The binder lies across a surface of short helical stretches, neighbouring loops and a strand on a LacI family DNA-binding transcriptional regulator from Anaerovibrio. The sequence used may be just one domain of that protein.

Target sequence: MYTCERSLFMAVTIRDVAALAGVSPATVSRTCNNNPAISAETREKVWQAIAQLGYQVTSSGSGAADTETGPSGSRNSSGKPQTIGIIMRPQAQKGYDNPFVTRSIRGISQEAMEQNYSTIVVSGETYEQMLEYVKKLTSRQRVQGFVFLYSALEDPLISYMHEKEIPFVVIGKASAYVNDTIYVDNDNLVAGQEAANYLISLGHKRIAFVCDNISQIFAYERHAGFRLSMMQNGLDVPEEYMLYGISMPLDETSALAKLLMGSNRPTALIIVDDTVAMATLQLCHEMGLKLPEDLSIITFNNSIMVKLANPPLTTIDINSRQLGVEAASQLINLIEHPYMTATKIIVPHYLVERKSCQAPKE

The starting design is a 76-residue minibinder: MRRLSPSARLFYRMLRSPARRALEVFKTYPPDYTPEKEELMIEFLRELADEYRAVSGDREEAEEIFEAFLKEFRSQ

The predicted pose of the binder on its target:
């Protein structure tokens, strides 16, 4: 279904206003821009015509310079506000513990600014609070569409937006309405393959996968890519090397600690994200393991944590800023072309080699 | 953290989680303290505050956010 506002309205034009007010279109434009040369009498006639016709006035100051959001946001040539919302994961919702948020938000904001859109951050403690706010923003046409910085199963905000035909784009794989949903993600299966291939190229044969929540689609895909690479290279992955539900904080009782103390210890770990990687480094330090000498580690998300770590961690950079840029670009395109096909955008990732990996001693 | 708008406080709370995790790693992992890693941490805290500025357009609130992060970093 389409947004009814655009398809139901015969657009009132500046020429319609000019005709009703008895002035030129240029005079209407100057009046809307508060040109001081316009007489008070003319100004009043123009504003009366605007009110009678319901013409949406666009403030056309320096559009490129006005992307930092005015009180009501930027407006397009039809007078509608030009604002997109950025949907954050609810604070009470269990989910991602590893925020890539600032780089993605910067990408969204930069792209929106270049397209003359303002941004507003939508957040809250619960889905119910956020849904109530979204309903207010959309019923007043203050926000034209939304970017989700996360993907969750059974998200009531997505259900609401789909039902109401409100434009939205998801960063991460969509789990519902897939054929109708634009999403932007990395190729996480390929990324998992590349992490494994990198360690295999160093000579590792005993490689374990570590994550806290395998139910998340990106974690599942990274794990699947790891498994595919191991299979393609004729390497076994024992069941104890697949640690799907690591609870943090890690200590000597954790499955990871038991694996690392055991007789069949892996020589390398692929760790789902930087948060789990930091907990693993802490555990390794407490156990007296030296990295990379005793154990190689590669992880995902090129955050400040992996740069500050000792050793600094070899990481797959998921290109968080570009995920934001592409999501905003696709959302704005959808807002402006509501019939477009729901595309799926893959943003490249890349390996950042640091100091946490080396050839195994064996 | 005075005079932050309600939207700035909410955004700051959301940025605090990565700032807190970075601070905890720096403090609790056996450090190879160097001036370069201290500079990286300070630059990271500045980057978080600058992201608020980019979204809100409010330079003064962004500076207050940076100062709050820096105070927390120094107290660790």
């Amino acid at each position: 279904m389409y947004t009814c506002e655009r398809s139901l309205f015969m657009a009132v034009t500046i020429r319609d206003v000019a005709a009703l007010a008895g002035v030129s279109p240029a005079t209407v434009s100057r009046t809307c821009n508060n040109n001081p040369a316009i007489s008070a009498e003319t100004r009043e006639k123009v504003w009366q015509a605007i009110a009678q016709l319901g013409y949406q006035v666009t403030s056309s100051g320096s559009g490129a310079a006005d992307t930092e959001t005015g009180p009501s946001g930027s407006r397009n040539s039809s007078g509608k506000p030009q604002t997109i919302g950025i949907i954050m994961r609810p604070q009470a919702q269990k989910g991602y513990d590893n925020p890539f948020v600032t780089r993605s938000i910067r990408g969204i904001s930069q792209e929106a600014m270049e397209q003359n859109y303002s941004t507003i951050v939508v957040s809250g403690e619960t889905y119910e609070q956020m849904l109530e706010y979204v309903k207010k923003l959309t019923s007043r046409q203050r926000v034209q569409g939304f970017v989700f910085l996360y993907s969750a199963l059974e998200d009531p905000l997505i259900s609401y937006m789909h039902e109401k035909e409100i434009p939205f784009v998801v960063i991460g794989k969509a789990s519902a309405y897939v054929n109708d949903t634009i999403y932007v993600d990395n190729d996480n299966l390929v990324a998992g393959q590349e992490a494994a291939n990198y360690l295999i190229s160093l000579g590792h044969k005993r490689i374990a996968f570590v994550c806290d929540n395998i139910s998340q689609i990106f974690a599942y895909e990274r794990h699947a890519g790891f498994r595919l690479s191991m299979m393609q290279n004729g390497l076994d992955v024992p069941e104890e090397y697949m640690l799907y539900g690591i609870s943090m904080p890690l200590d000597e009782t954790s499955a990871l600690a038991k694996l690392l103390m055991g007789s069949n210890r892996p020589t390398a770990l692929i760790i789902v994200d930087d948060t789990v990687a930091m907990a693993t480094l802490q555990l390794c330090h407490e156990m007296g393991l030296k990295l990379p000498e005793d154990l190689s580690i590669i992880t995902f998300n090129n955050s400040i944590m992996v740069k500050l770590a000792n050793p600094p961690l070899t990481t797959i950079d998921i290109n968080s800023r570009q995920l934001g840029v592409e999501a905003a670009s696709q959302l704005i395109n959808l807002i402006e072309h509501p019939y477009m096909t729901a595309t799926k955008i893959i943003v490249p990732h890349y390996l950042v080699e640091r100091k946490s990996c080396q050839a195994p001693k064996e | 953290m005075r005079r932050l708008s309600p939207s700035a406080r909410l955004f700051y709370r959301m940025l605090r989680s990565p700032a807190r995790r970075a601070l905890e790693v720096f403090k609790t992992y056996p450090p190879d303290y160097t001036p370069e890693k201290e500079e990286l941490m300070i630059e990271f805290l500045r980057e978080l505050a600058d992201e608020y500025r980019a979204v809100s357009g409010d330079r003064e609130e962004a500076e207050e956010i940076f100062e709050a992060f820096l105070k927390e970093f120094r107290s660790q």

Every structure and binding effect here is a presumably reasonable guess from computation, and none is a measurement. Each mutant is built on the baseline, the best design so far, and compared with it. Changes are always to binder residues.

The first mutant carries S7N and S17A in helix 1 and E51D in helix 2. The starting design has no reliable placement, so the old residues have no known partners. Bottom line on these changes: improved predicted binding, and all are kept. N7 grazes target V121, A17 rests on target D97, and D51 forms a salt bridge with target R106. That charge pair may help settle the binder, though no change is tested alone.

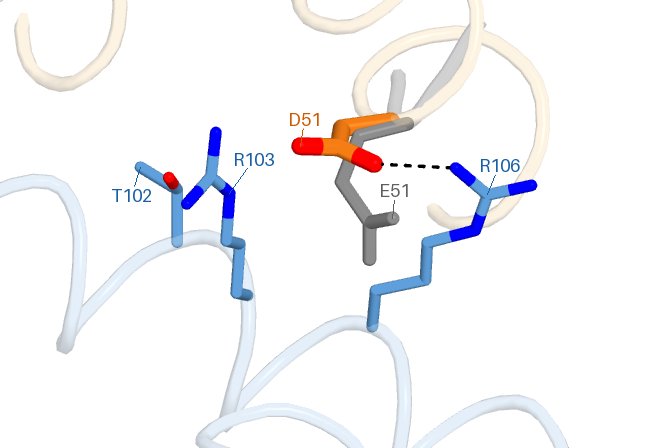
E51D near target T102, R103 and R106, with the old side chain gray, the new one orange and target residues blue. Only one of the repeated predictions is pictured each time, with dashes for its possible hydrogen bonds; the description keeps to bonds found in a majority of the models.

Next come P6I in helix 1 and Y29H in a loop. P6 has no lasting partner, while Y29 leans on target H285. Predicted binding by this mutant resembles that of the baseline, which stands. The binder shifts, I6 remains free and H29 only brushes target N310, suggesting that the H285 contact is dispensable.

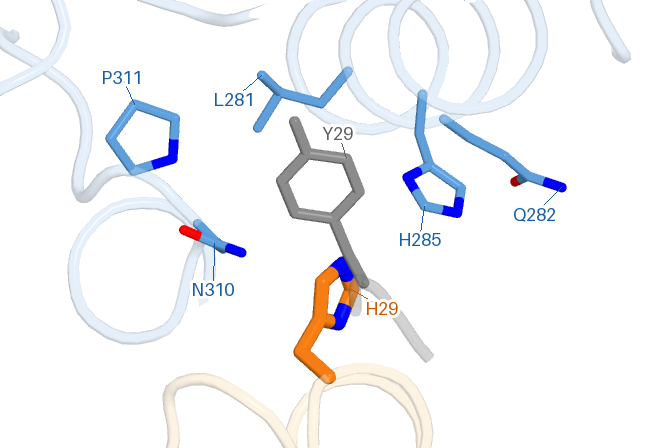
Y29H with target L281, Q282, H285, N310 and P311.

F44H replaces a helix 2 phenylalanine that sits against target I304. Effect on affinity: none expected, so it is not adopted. H44 still meets I304, and in the shifted pose binder Y29 hydrogen-bonds to the backbone of target L281. A smaller, more polar ring apparently serves here too.

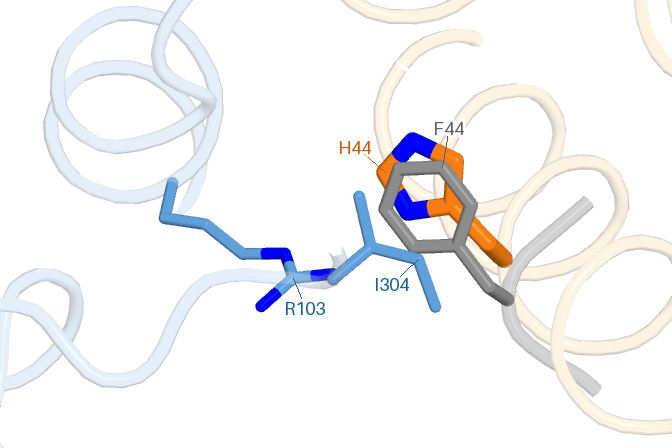
F44H with target R103 and I304.

L15W, Y29K and F44V arrive together. The old residues touch target T102, H285 and I304, respectively. Bottom line on this set: far poorer predicted binding, and it is discarded. The binder no longer has a dependable placement. Tryptophan may crowd helix 1, or the lost rings may remove support, but there are no contacts to tell these apart.

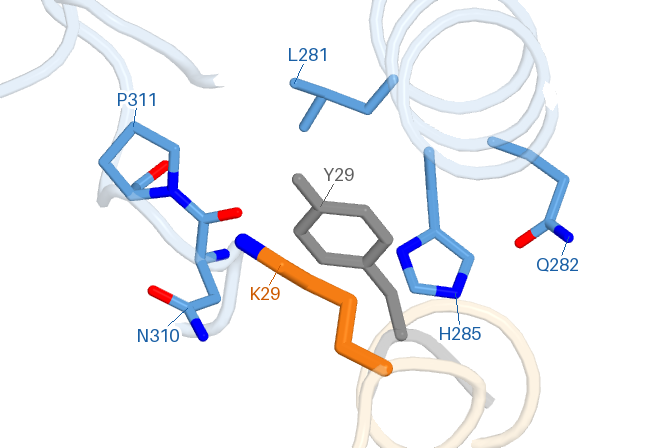
Y29K, overlaid on the earlier pose, with target L281, Q282, H285 and N310.

L4M, S5N and D32A alter loop residues with no consistent target contact. Predicted binding surpasses that of the baseline, and this mutant takes its place. The new residues are just as unattached, but the binder moves and its A22 meets target I304. The effect may be indirect, since local contacts do not explain it.

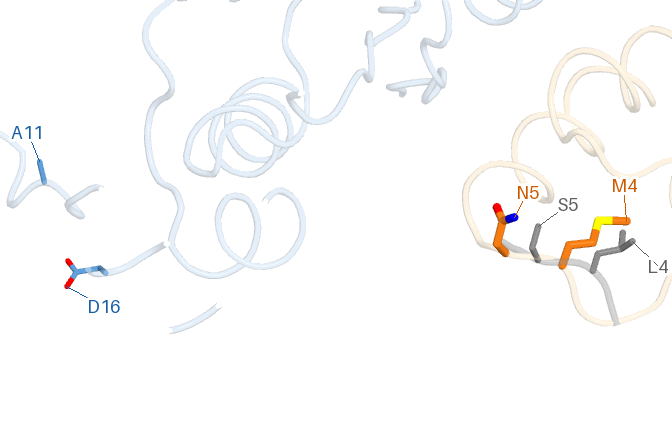
S5N and L4M with target A11 and D16.

P18I replaces a proline in helix 1 that lightly touches target Y96, D97 and T102. Expected effect on affinity: strongly beneficial, and the change is carried forward. I18 nestles against target D97, N98, P99 and T102. As the pose adjusts, binder R21 gains contact with target D97, A22 with M305, and L40 with I304, while V25 leaves M305. Isoleucine probably fills this spot better, and it restores a backbone NH that may steady the helix.

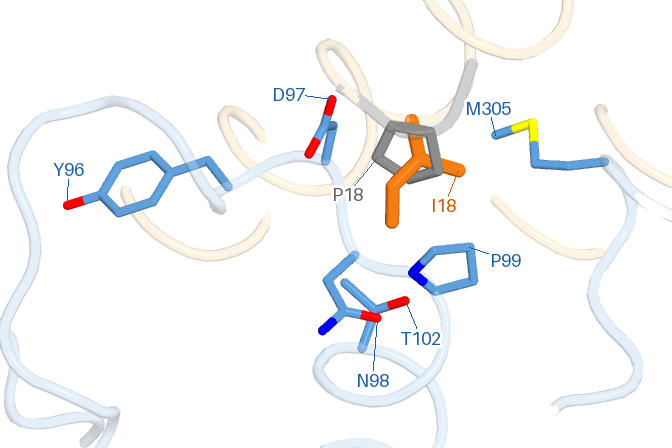
P18I, with the old binder overlaid on the new pose, among target Y96, D97, N98, P99 and T102.

The next mutant combines M14F, R21T and F44W. M14 sits among target M88, Y96, T102 and I105, and F44 touches target I304. R21 lies against target D97 and M305 and hydrogen-bonds to the D97 backbone. Bottom line: much poorer predicted binding, so the baseline stays. F14 trades T102 and I105 for V101, T21 retains only its touch on D97, and W44 stays on I304. The binder shifts, and its L10, I18 and V25 each lose contact with part of the target. A rigid ring may fit less well than flexible methionine, and threonine lacks arginine's reach, but the causes cannot be separated.

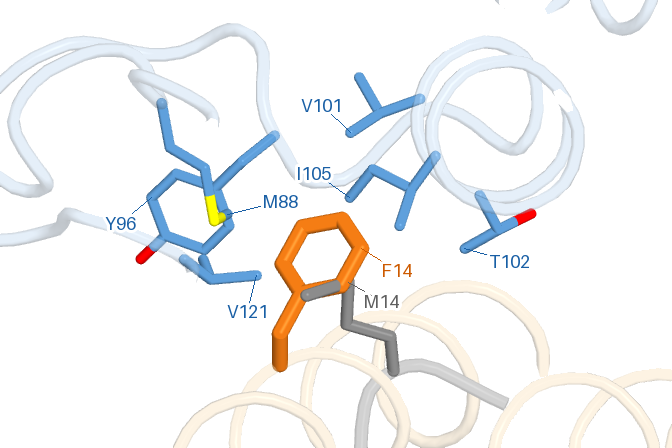
M14F with target M88, Y96, V101, T102 and I105.

R9K, R21E and V25I all lie in helix 1. R9 has no regular partner, R21 engages target D97 and M305, and V25 contacts target M278 and L308. Predicted binding trails that of the baseline, and the changes are dropped. K9 stays free, and I25 adds M305 as binder A22 loses it. E21 gives up the backbone hydrogen bond and puts a negative charge near D97. That repulsion is a plausible cause, though it is not isolated.

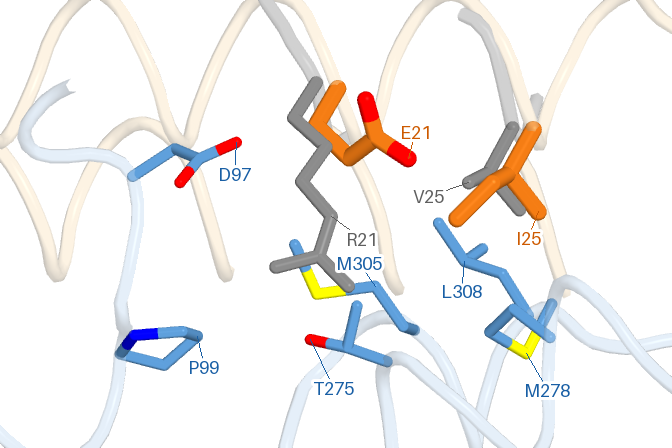
R21E and V25I with target D97, T275, M278, M305 and L308.

F44H is tried on the current baseline, where F44 still touches target I304. Effect on affinity: none expected, and phenylalanine stays. H44 holds the contact through a shift in pose, again suggesting that either ring is adequate.

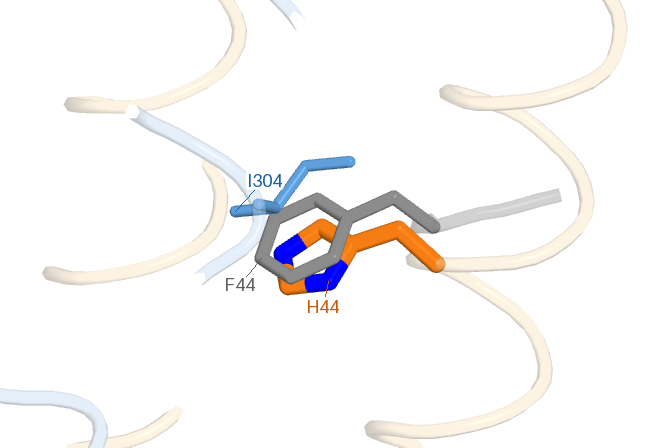
F44H beside target I304.

R9V replaces a helix 1 arginine that makes no persistent target contact. Bottom line on R9V: predicted binding unaffected, baseline unchanged. In a shifted pose, V9 reaches target W47, outside the main site, while binder Y29 leaves target N310. The gain and loss may cancel, or both may be minor.

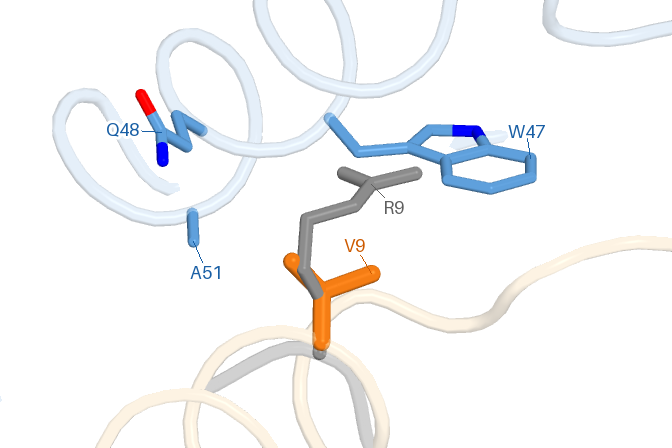
R9V, with the old binder overlaid on the new pose, near target W47, Q48 and A51.

V25F enlarges the helix 1 residue facing target M278 and L308. Predicted binding resembles that of the baseline, so valine stays. F25 adds target M305 and A309, and binder Y29 hydrogen-bonds to the backbone of target N310. However, binder L40 leaves target I304 and K307. The ring seems to gain contact for one helix at the other's expense.

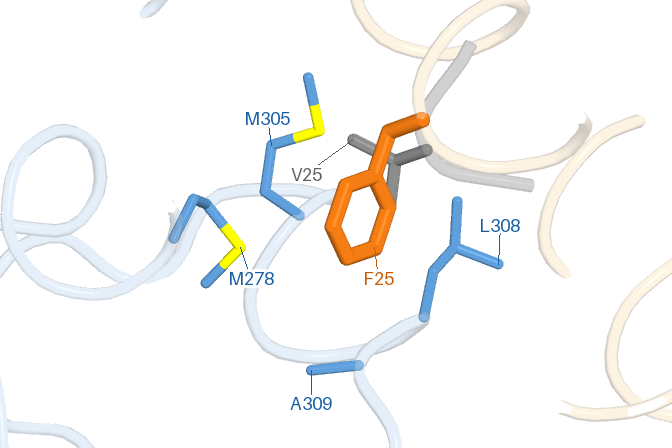
V25F with target M278, M305, L308 and A309.

L40I and A54V both fall in helix 2. L40 rests on target I304, K307 and L308, and A54 on target R106. Expected effect on affinity: beneficial, and the pair joins the baseline. I40 merely skims its old partners, whereas V54 spreads across R106, S109 and Q110. With the pose shifted, binder Y29 meets target M278 and binder D50 forms a salt bridge with R106, although binder R53 brings a like charge nearby. A closer fit around R106 may explain the gain, but neither change is tested alone.

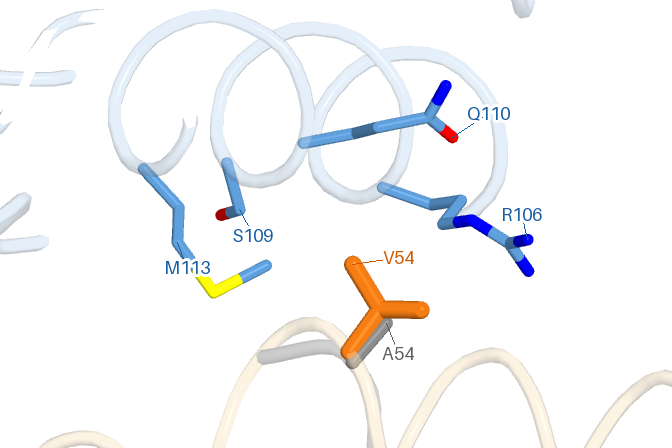
A54V with target R106, S109, Q110 and M113.

A17R, F44L and D51N follow. A17 touches target D97, F44 touches target I304, and D51 forms salt bridges with target R103 and R106. Bottom line on these: poorer predicted binding, and none is retained. R17 adds target Y96 and a hydrogen bond to the Q93 backbone, and L44 adds target L308. N51 hydrogen-bonds to R106 but cannot form salt bridges. Binder R21 loses its close fit on D97 and a hydrogen bond to target T275, and binder A22 leaves I304. The missing charge and the disturbed R21 may outweigh the additions.

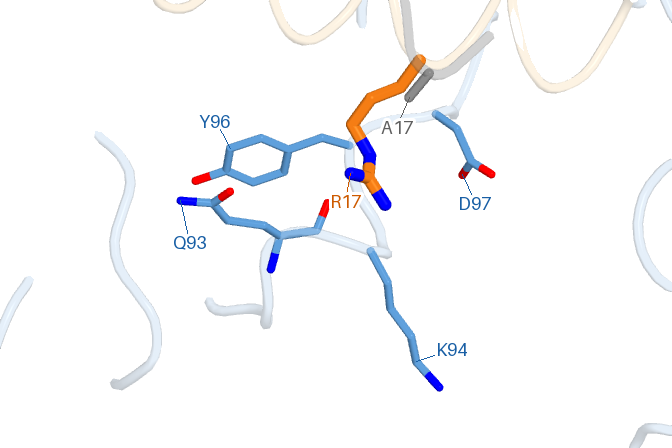
A17R with target Q93, K94, Y96 and D97.

F11L shrinks a helix 1 residue lying against target T102 and I105. Predicted binding falls behind that of the baseline, so phenylalanine remains. L11 holds no lasting contact. Binder N7 settles on target V121, but binder M14 loses I105 and Y29 loses target M278. Leucine is presumably too short to span the gap that the ring fills.

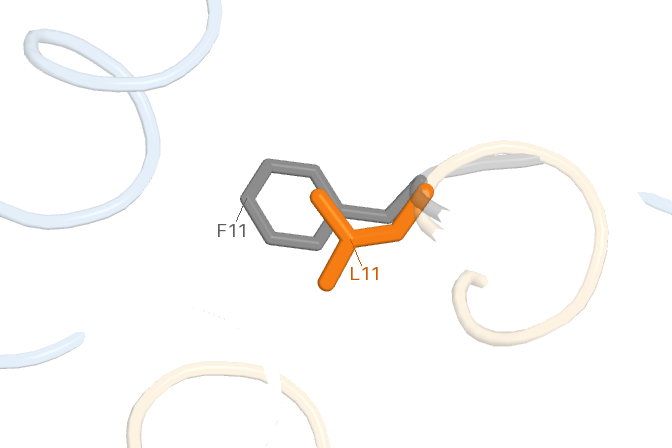
F11L, with the old binder overlaid on the new pose and no target residue near enough to draw.

Next are A22F in helix 1 and M41L and E47A in helix 2. A22 fits against target I304 and M305, M41 grazes target L308, and E47 has no fixed partner. Expected effect on affinity: strongly detrimental, and the baseline stands. F22 contacts M305 and L308, L41 takes up I304, and A47 is free. The binder moves, gaining some contact with target Y96 and M278, but its F11 leaves target T102 and I105 and its N7 loses a hydrogen bond to the V121 backbone. Bulk at 22 may lever helix 1 out of place, though the other changes could contribute.

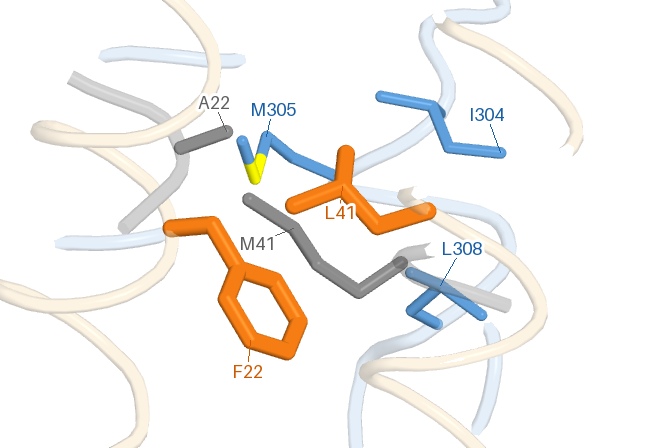
A22F and M41L, with the old binder overlaid on the new pose, near target I304, M305 and L308.

Q76L changes the binder's C-terminal residue, which has no stable target contact. Bottom line on Q76L: predicted binding unaffected, and it is not adopted. L76 also stays clear, probably too remote to matter, although binder K37 picks up target L308.

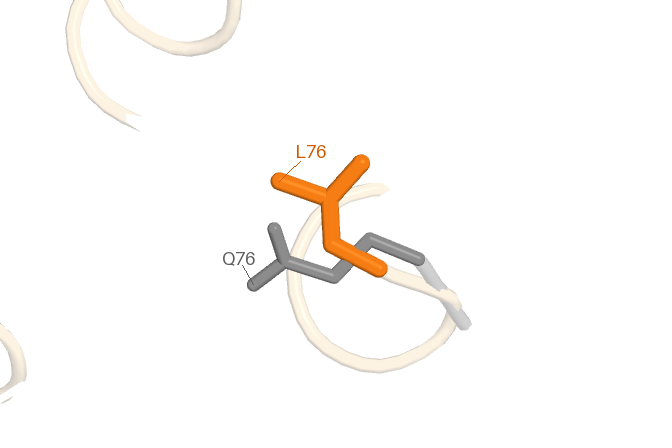
Q76L, with the old binder overlaid on the new pose and no target residue within drawing range.

The best design overall carries L4M, S5N, S7N, S17A, P18I, D32A, L40I, E51D and A54V. Its interface is confidently modelled, and its predicted binding is far better than that of the start.

Final sequence: MRRMNPNARLFYRMLRAIARRALEVFKTYPPAYTPEKEEIMIEFLRELADDYRVVSGDREEAEEIFEAFLKEFRSQ

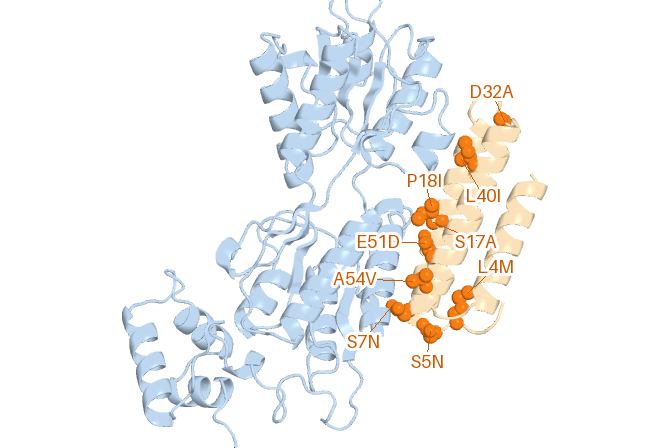
The final complex, with the target pale blue, the binder pale orange and side chains that differ from the start as orange spheres.

The predictions favor a binder whose first helix lays well-sized hydrophobic side chains along the target. The clearest cases, each tested alone, are isoleucine over proline at 18, against target D97 through P99 and T102, and phenylalanine over leucine at 11, against target T102 and I105. Combined changes suggest keeping flexible M14 among target M88, Y96 and I105, small A22 against target I304 and M305, and R21 hydrogen-bonded to target D97 and T275. On the second helix, the favored design offers acidic D50 and D51 to the target's R103 and R106 patch, with V54 alongside. Binder position 25 accepts valine or phenylalanine, and 44 accepts phenylalanine or histidine.

The predictions argue against shrinking F11 and, less directly, against an acidic or short residue at 21, a neutral one at 51, or large rings at 14, 15 and 22. Extra contacts appear to be worth little when they displace existing ones.